# Side-chain swaps in a minibinder against a DUF488 family protein

The site on this DUF488 family protein from Chloroflexota poses a mixed chemical problem. A loop presents aromatic rings and exposed backbone, while arginines and lysines lie close by. A binder has to cover the rings and accommodate the charges within the same small area.

Target sequence: MPVRAKSIYEEATPDDGVRILTTNYWPRGVSKERAGTYIRALAPTRELLHAFKDGEIGWPEYEKRYLAEMEGDRQREEIARIAGLAQTETVTVMCMCKDERMCHRSLLRTLIEQEMERTA

Starting design, a minibinder of 79 residues: GEKRIEELVKEILEKKEDEYGIYVLNVKVEIYKNYVDFELKFLDKDGNPKEFLLQLNFSDDDEKLAEEFAKDFLEWVAQ

Modelled complex:
Amino acid sequence: MPVRAKSIYEEATPDDGVRILTTNYWPRGVSKERAGTYIRALAPTRELLHAFKDGEIGWPEYEKRYLAEMEGDRQREEIARIAGLAQTETVTVMCMCKDERMCHRSLLRTLIEQEMERTA
Amino acid sequence: GEKRIEELVKEILEKKEDEYGIYVLNVKVEIYKNYVDFELKFLDKDGNPKEFLLQLNFSDDDEKLAEEFAKDFLEWVAQ
């Protein structure tokens, strides 16, 4: 089934299937119902997020470091669980970023898709 | 500053522990140029450790920041 990536601020629809919020900070004004399942372990660390938002590093370095953070034991466990779920259900991973091209949600979607292929 | 806001948040939330079924473990506040980051560690009503993190716009009003954070957290936990 498809793995989707959206901002939490985009309209929620039934087509989203299982909704998974992966932000470090709770998005203000968002209910638990709208957020679905909250898995903070899949968010970038605060250190990494601040380094990027403060301009200390650019996107290529952010991408490299986020992917390295997702190799942790907890992260691999969560990615494997989501990939298993996604075999039979649509899954939508979410973050707060305005630009999906510069947001971890696109990277996370790819990691889940790769895990689905590995375990298919 | 950071310690003052942390103290204020703890004061507010400790008065609410029974009502909301929580037990506050730790409050950490970090002030940046444009933002203030909050990290709350607590036990939920089942005794499970949880975290709640929120970023607010910078303000030099420590009491307002602490009240805003506590309000958002309590509304979240009540859901």

All structures and binding outcomes here come from computational prediction, and none has been measured in an assay.

In the starting design, the binder's third strand runs along the target loop bearing Y25, W26 and R28, and its second helix reaches target W26, R28 and K32. Each mutant is built on, and compared with, the best design so far, called the incumbent. Swaps always refer to binder residues.

## L53E+L56W

L53E+L56W pushes predicted binding downward. On the third strand, E53 keeps the backbone hydrogen bond to target W26 and forms a salt bridge with target R40, but loses the leucine's contact with target R46. W56 lies against target R28, as L56 does. The new charge pair may not repay the loss of a nonpolar side chain, although either swap could be responsible.

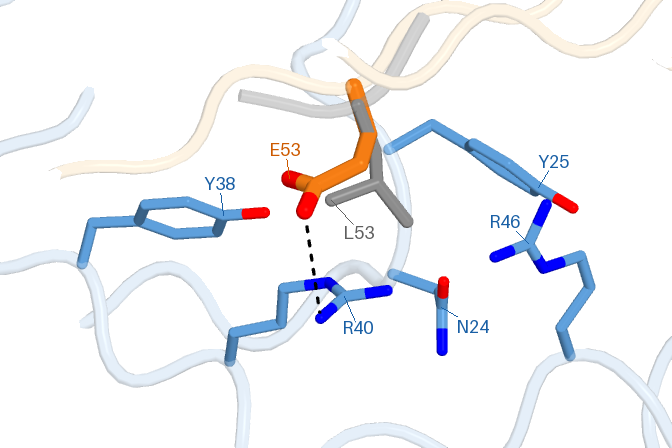
L53E near target Y25, R40 and R46, with the old side chain gray, the new one orange and target residues blue. Each close-up shows one of several predicted models, with close polar atoms joined by dashes; the text counts only contacts that most of the models share.

## E51V+L56A

Against the incumbent, E51V+L56A loses on predicted affinity. Both third-strand swaps withdraw from an arginine: V51 cannot keep the salt bridge to target R40, and A56 only grazes target R28. Binder K28 no longer sits near the like charge of target R46, but any relief appears insufficient.

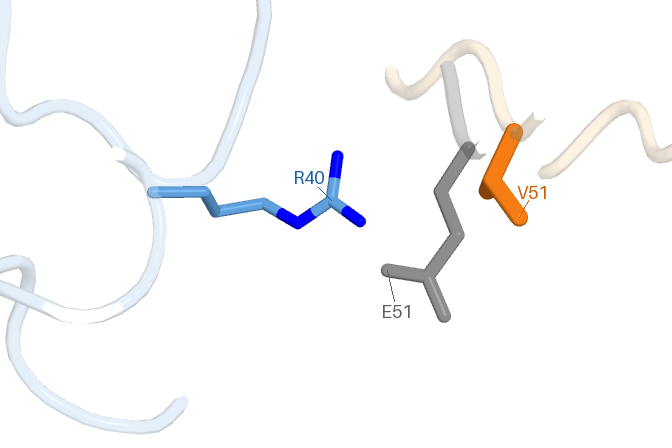
E51V beside target R40.

## F52I+L56V

The predicted affinity of F52I+L56V is sharply down. I52 still meets target W26, though without an aromatic ring, and V56 scarcely reaches target R28. Binder L54 shifts from target R28 to W26, and the binder's acidic residues gain salt bridges elsewhere. Poorer coverage of the target loop plausibly outweighs those gains.

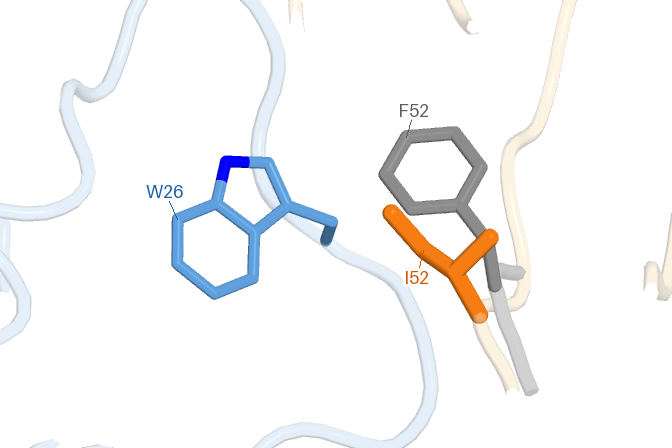
F52I beside target W26.

## L53F+Q55E

The L53F+Q55E mutant is predicted to bind the target better. F53 retains the backbone bond to target W26 and sets a ring against target Y25 and R40. E55 stays against target Y25, turns the glutamine's hydrogen bond with target K53 into a salt bridge, and adds a hydrogen bond to target H50.

Binder E39 and E51 lose their salt bridges, while binder Y32 and Y35 gain contact with target R46 and D54, respectively. An aromatic ring and an acid both suit these surroundings, though their contributions cannot be separated. This mutant becomes the incumbent.

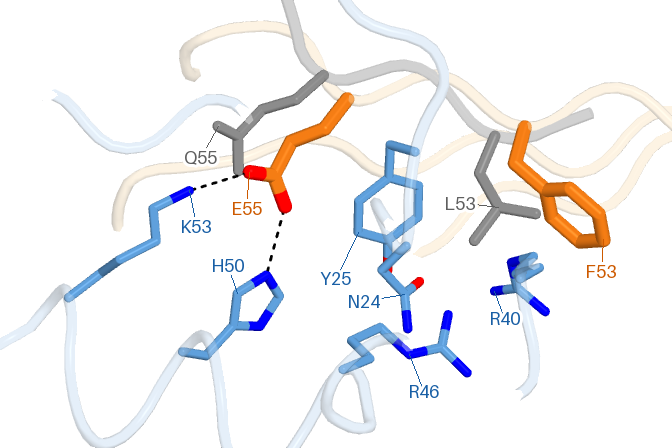
L53F+Q55E among target Y25, R40, H50 and K53.

## F53Y+D72Y

F53Y+D72Y moves modelled binding downward. Y53 reproduces the phenylalanine's contacts. On the second helix, Y72 gives up the aspartate's salt bridge with target R28, instead resting against target W26 and R28 and hydrogen bonding to the backbone of target P27 and G29. The charge pair may be worth more than these replacements, although the added hydroxyl on Y53 could also carry a cost.

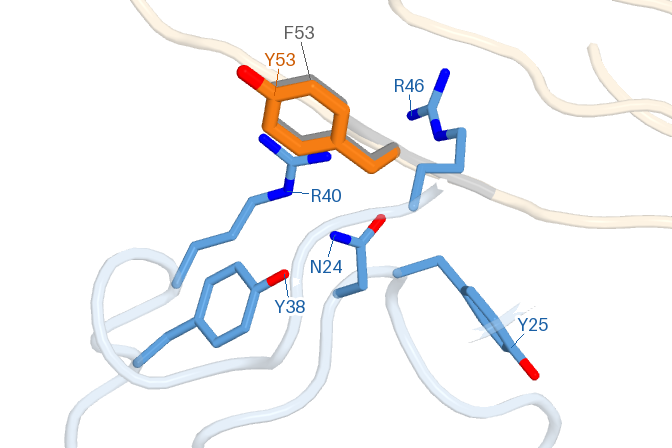
F53Y near target Y25, R40 and R46.

## Y35F+F53R

Y35F+F53R falls behind the incumbent in predicted affinity. On the second strand, F35 lacks the hydroxyl that bonds to target D54, and of the tyrosine's partners it keeps only target K53. R53 gains a hydrogen bond to target N24 but brings positive charge next to target R40. Both the missing hydroxyl and the repulsion are plausible penalties.

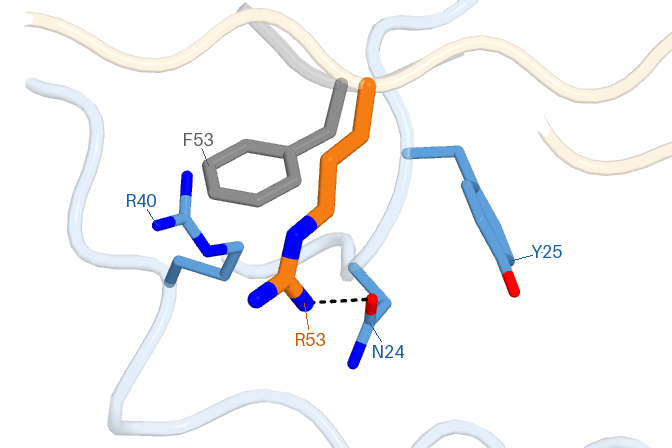
F53R near target N24, Y25 and R40.

## E55D+Q79D

For E55D+Q79D, computed affinity is essentially flat. The shorter D55 loses the hydrogen bond to target H50 but preserves the salt bridge with target K53. At the binder's C-terminus, D79 remains against target S31 and bonded to the backbone of target K32. Charge may matter more than reach at position 55. The incumbent stays.

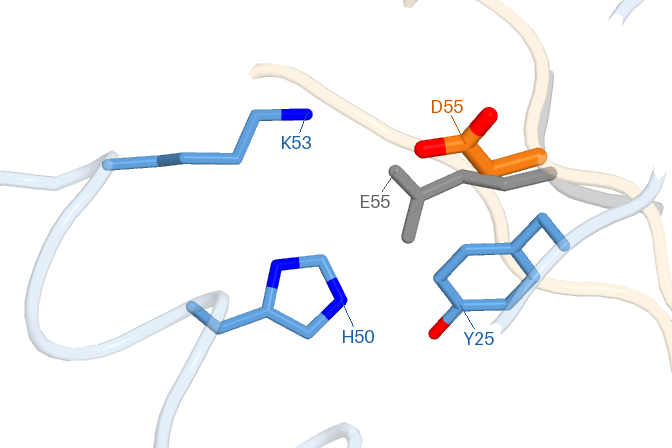
E55D near target Y25, H50 and K53.

## L56F+W76F

The L56F+W76F mutant is expected to bind about as well as the incumbent. F56 takes over the leucine's contact with target R28. On the second helix, F76 preserves the tryptophan's contacts with target W26 and K32, including the backbone hydrogen bond. A smaller ring seems adequate there, but neither swap is carried forward.

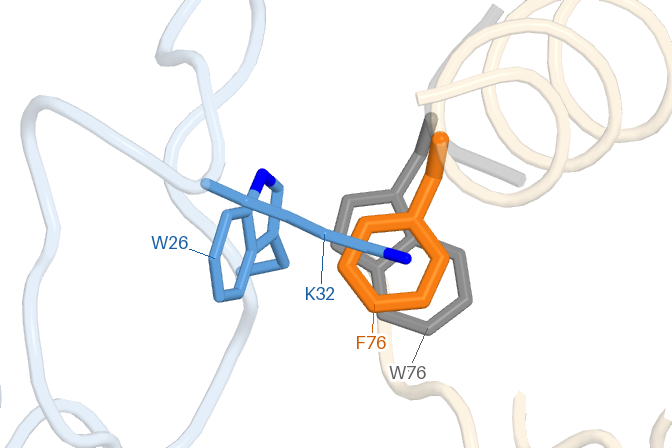
W76F beside target W26 and K32.

## Y32A+E55R

Y32A+E55R drives predicted binding far downward. In a binder loop, A32 abandons the tyrosine's contacts with target R46 and H50. R55 still bonds to target H50, but loses the salt bridge with target K53 and puts like charge near target R46. Binder Y35 also parts from target K53 and D54. Ring removal and charge reversal probably combine to loosen this side of the interface.

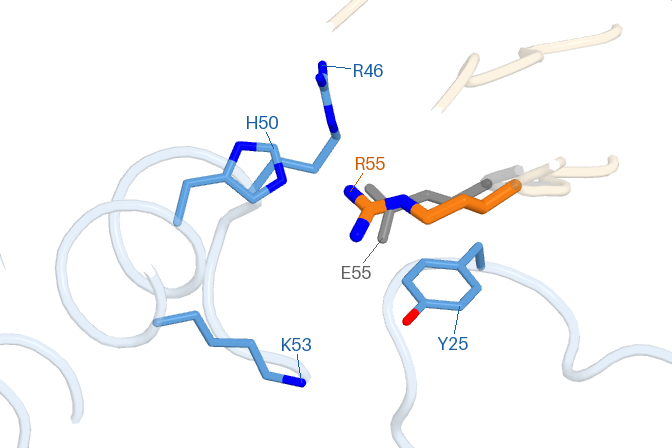
E55R among target Y25, R46, H50 and K53.

## E55K+L56T

Against the incumbent, E55K+L56T loses heavily on predicted affinity. The mutant cannot be placed reliably on the target, so its contacts are unknown. In the incumbent's arrangement, K55 would bring positive charge to where glutamate pairs with target K53, and T56 would offer target R28 less nonpolar surface. Repulsion would be consistent with the E55R mutant.

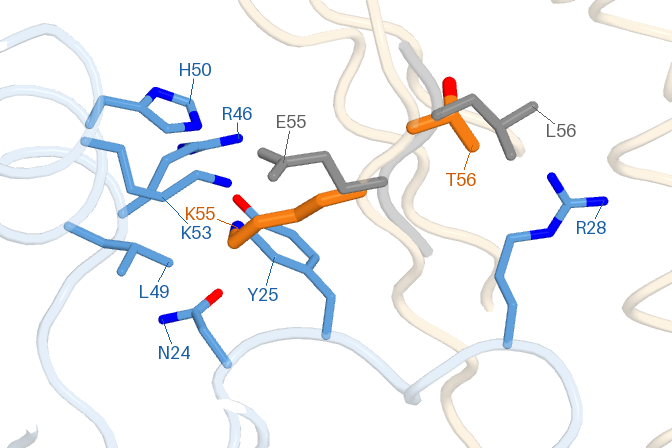
E55K+L56T laid onto the earlier design's pose, near target Y25, R28, H50 and K53.

## D37Y+L54I

Predicted affinity is down for D37Y+L54I. On the second strand, D37 hydrogen bonds to target Y25 and H50, whereas Y37 bonds to target R40 and leans on target R46. On the third strand, I54 keeps the leucine's contact with target R28. Loss of the aspartate's polar links is the more visible explanation, though the swaps are not separated.

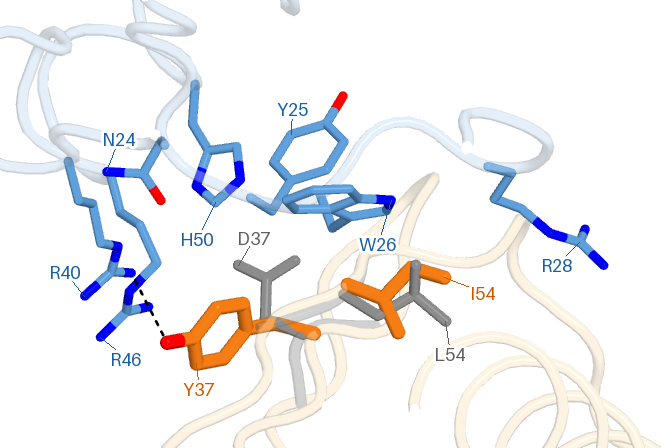
D37Y+L54I near target Y25, R28, R40, R46 and H50.

## Y35N+Q79S

The Y35N+Q79S mutant is predicted to bind the target less well. N35 only brushes target H50 and K53 and loses the tyrosine's bond to target D54. S79 stays against target S31 but loses the glutamine's bond to the backbone of target K32. Both replacements appear too short to maintain the original links.

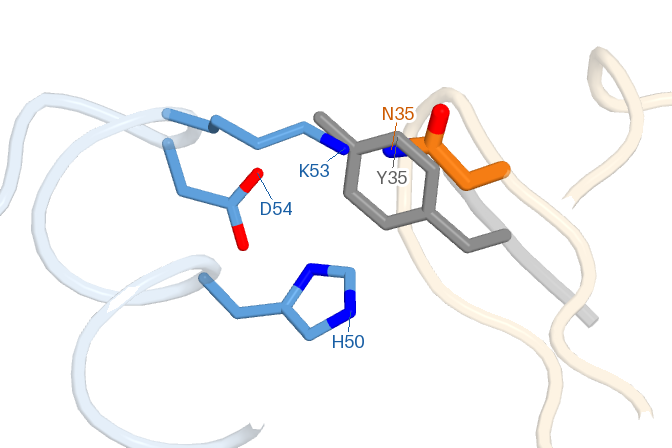
Y35N near target H50, K53 and D54.

## N34Q+D37Q

N34Q+D37Q pushes computed binding steeply downward. In the binder loop, Q34 loses the asparagine's hydrogen bond to target D54 and finds no lasting partner. Q37 leaves target Y25 and H50 for target R46, and binder E55 also loses its bond to target H50. This polar network seems sensitive to side-chain length, and perhaps to the charge at position 37.

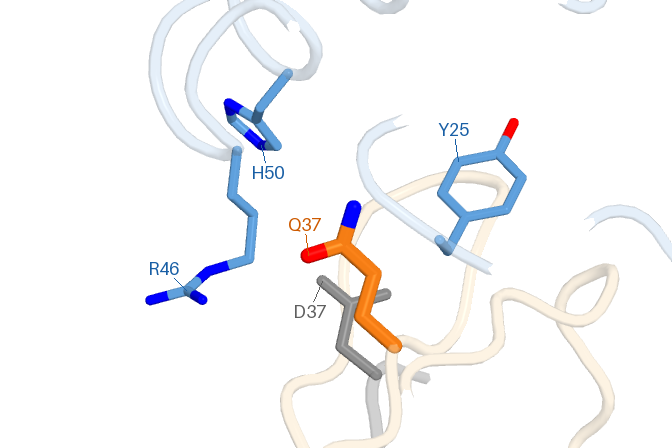
D37Q near target Y25, R46 and H50.

## E30Q+Q79W

E30Q+Q79W trails the incumbent in predicted affinity. On the first strand, Q30 reduces a salt bridge with target R46 to a neutral hydrogen bond. W79 spreads over target G29, V30 and S31 but loses the bond to the backbone of target K32, while binder D37 loses its bond to target H50. The added surface apparently does not compensate for the weaker polar pairing.

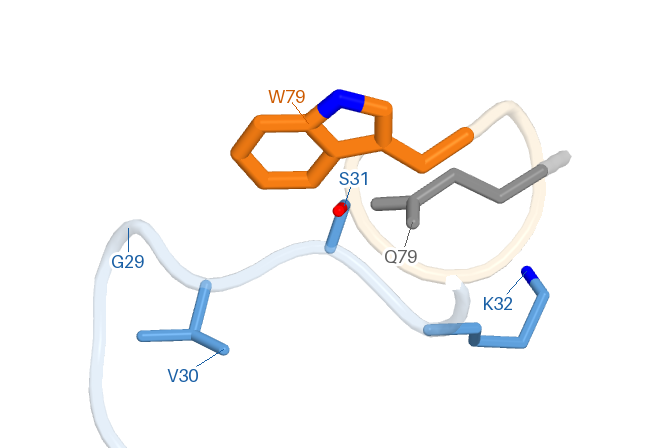
Q79W beside target G29, V30, S31 and K32.

## W76A+V77W

The modelled affinity of W76A+V77W is markedly down. A76 still touches target W26 and bonds to the backbone of target K32, but no longer rests against that lysine. W77 settles on target K32, which the valine hardly reaches. Farther away, binder E30 loses its salt bridge with target R46. A ring one position along the helix seems a poor substitute for one spanning target W26 and K32.

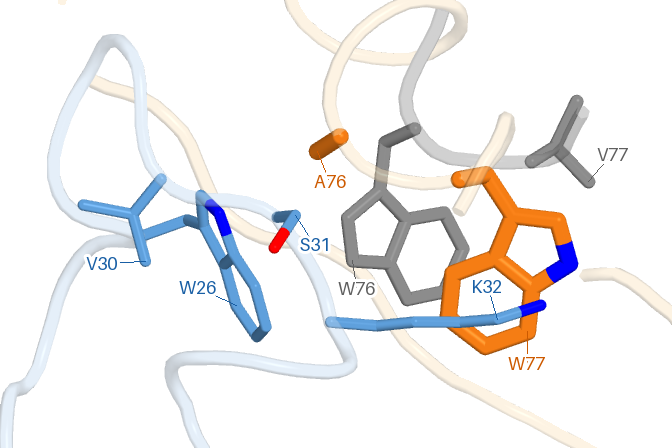
W76A+V77W near target W26, S31 and K32.

## V24G+W76Y

The V24G+W76Y mutant is predicted to bind the target better. Y76 keeps the tryptophan's contacts with target W26 and K32, along with the backbone hydrogen bond. Binder position 24 lies in a loop and has no persistent target contact as valine or glycine. The contacts therefore do not explain the gain, and neither swap can be credited alone. Both enter the new incumbent.

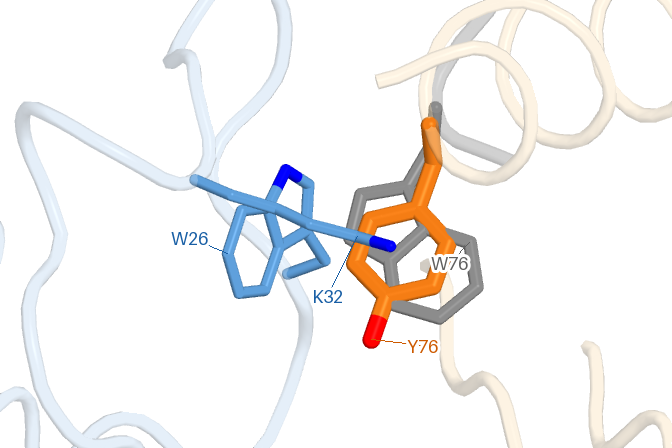
W76Y beside target W26 and K32.

## Y35I+E55S

Y35I+E55S sends predicted binding downward. I35 only skims target H50, giving up the tyrosine's contacts with target K53 and D54. S55 remains against target Y25 but loses the glutamate's links to target H50 and K53. Binder Y32 and K33 take up target D54, apparently without making good these losses.

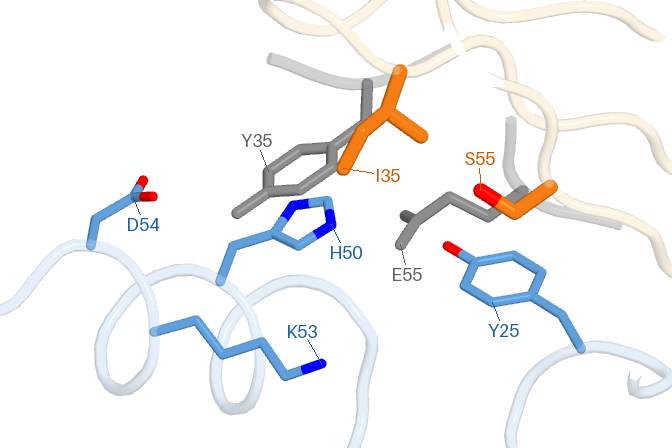
Y35I+E55S near target Y25, H50, K53 and D54.

## Final design

The best design overall carries V24G+L53F+Q55E+W76Y. It is predicted to bind far better than the starting design, with a confidently modelled interface.

Final sequence: GEKRIEELVKEILEKKEDEYGIYGLNVKVEIYKNYVDFELKFLDKDGNPKEFFLELNFSDDDEKLAEEFAKDFLEYVAQ

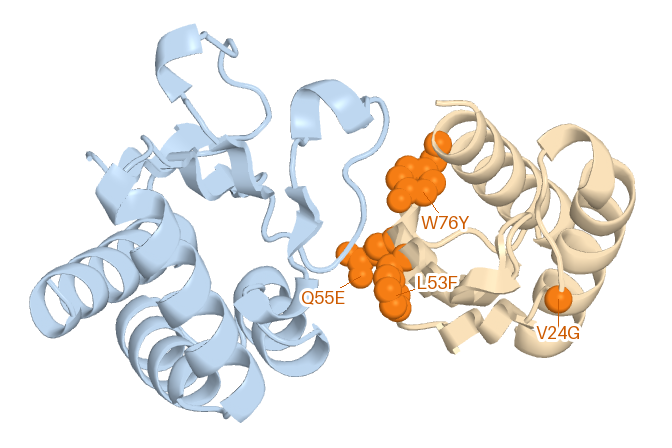
The final complex, with the target pale blue, the binder pale orange and the side chains that differ from the start as orange spheres.

## What the predictions favor at this site

Along the target loop, the predictions favor ring-bearing and bulky nonpolar side chains. Binder F52 meets target W26, F53 covers target Y25 and R40 while pairing with the loop's backbone, and L54 and L56 lie against target R28. An aromatic residue at binder position 76 spans target W26 and K32; tyrosine is in the best design, and tryptophan and phenylalanine make the same contacts.

Around the target's basic residues, the predictions favor acids: binder E55, or aspartate, for target K53; E30 and D37 for target R46; and E68 and D72 for target R28. D37 also bonds to target Y25. Binder Y32 and Y35 cover target H50, N34 and the Y35 hydroxyl bond to target D54, and Q79 reaches the backbone of target K32.

Since every mutant pairs two swaps, these preferences are inferences. The predictions argue against positive charge at binder positions 53 and 55, small residues at 56, replacing D37 or D72, and removing the rings at 32, 35, 52 or 76.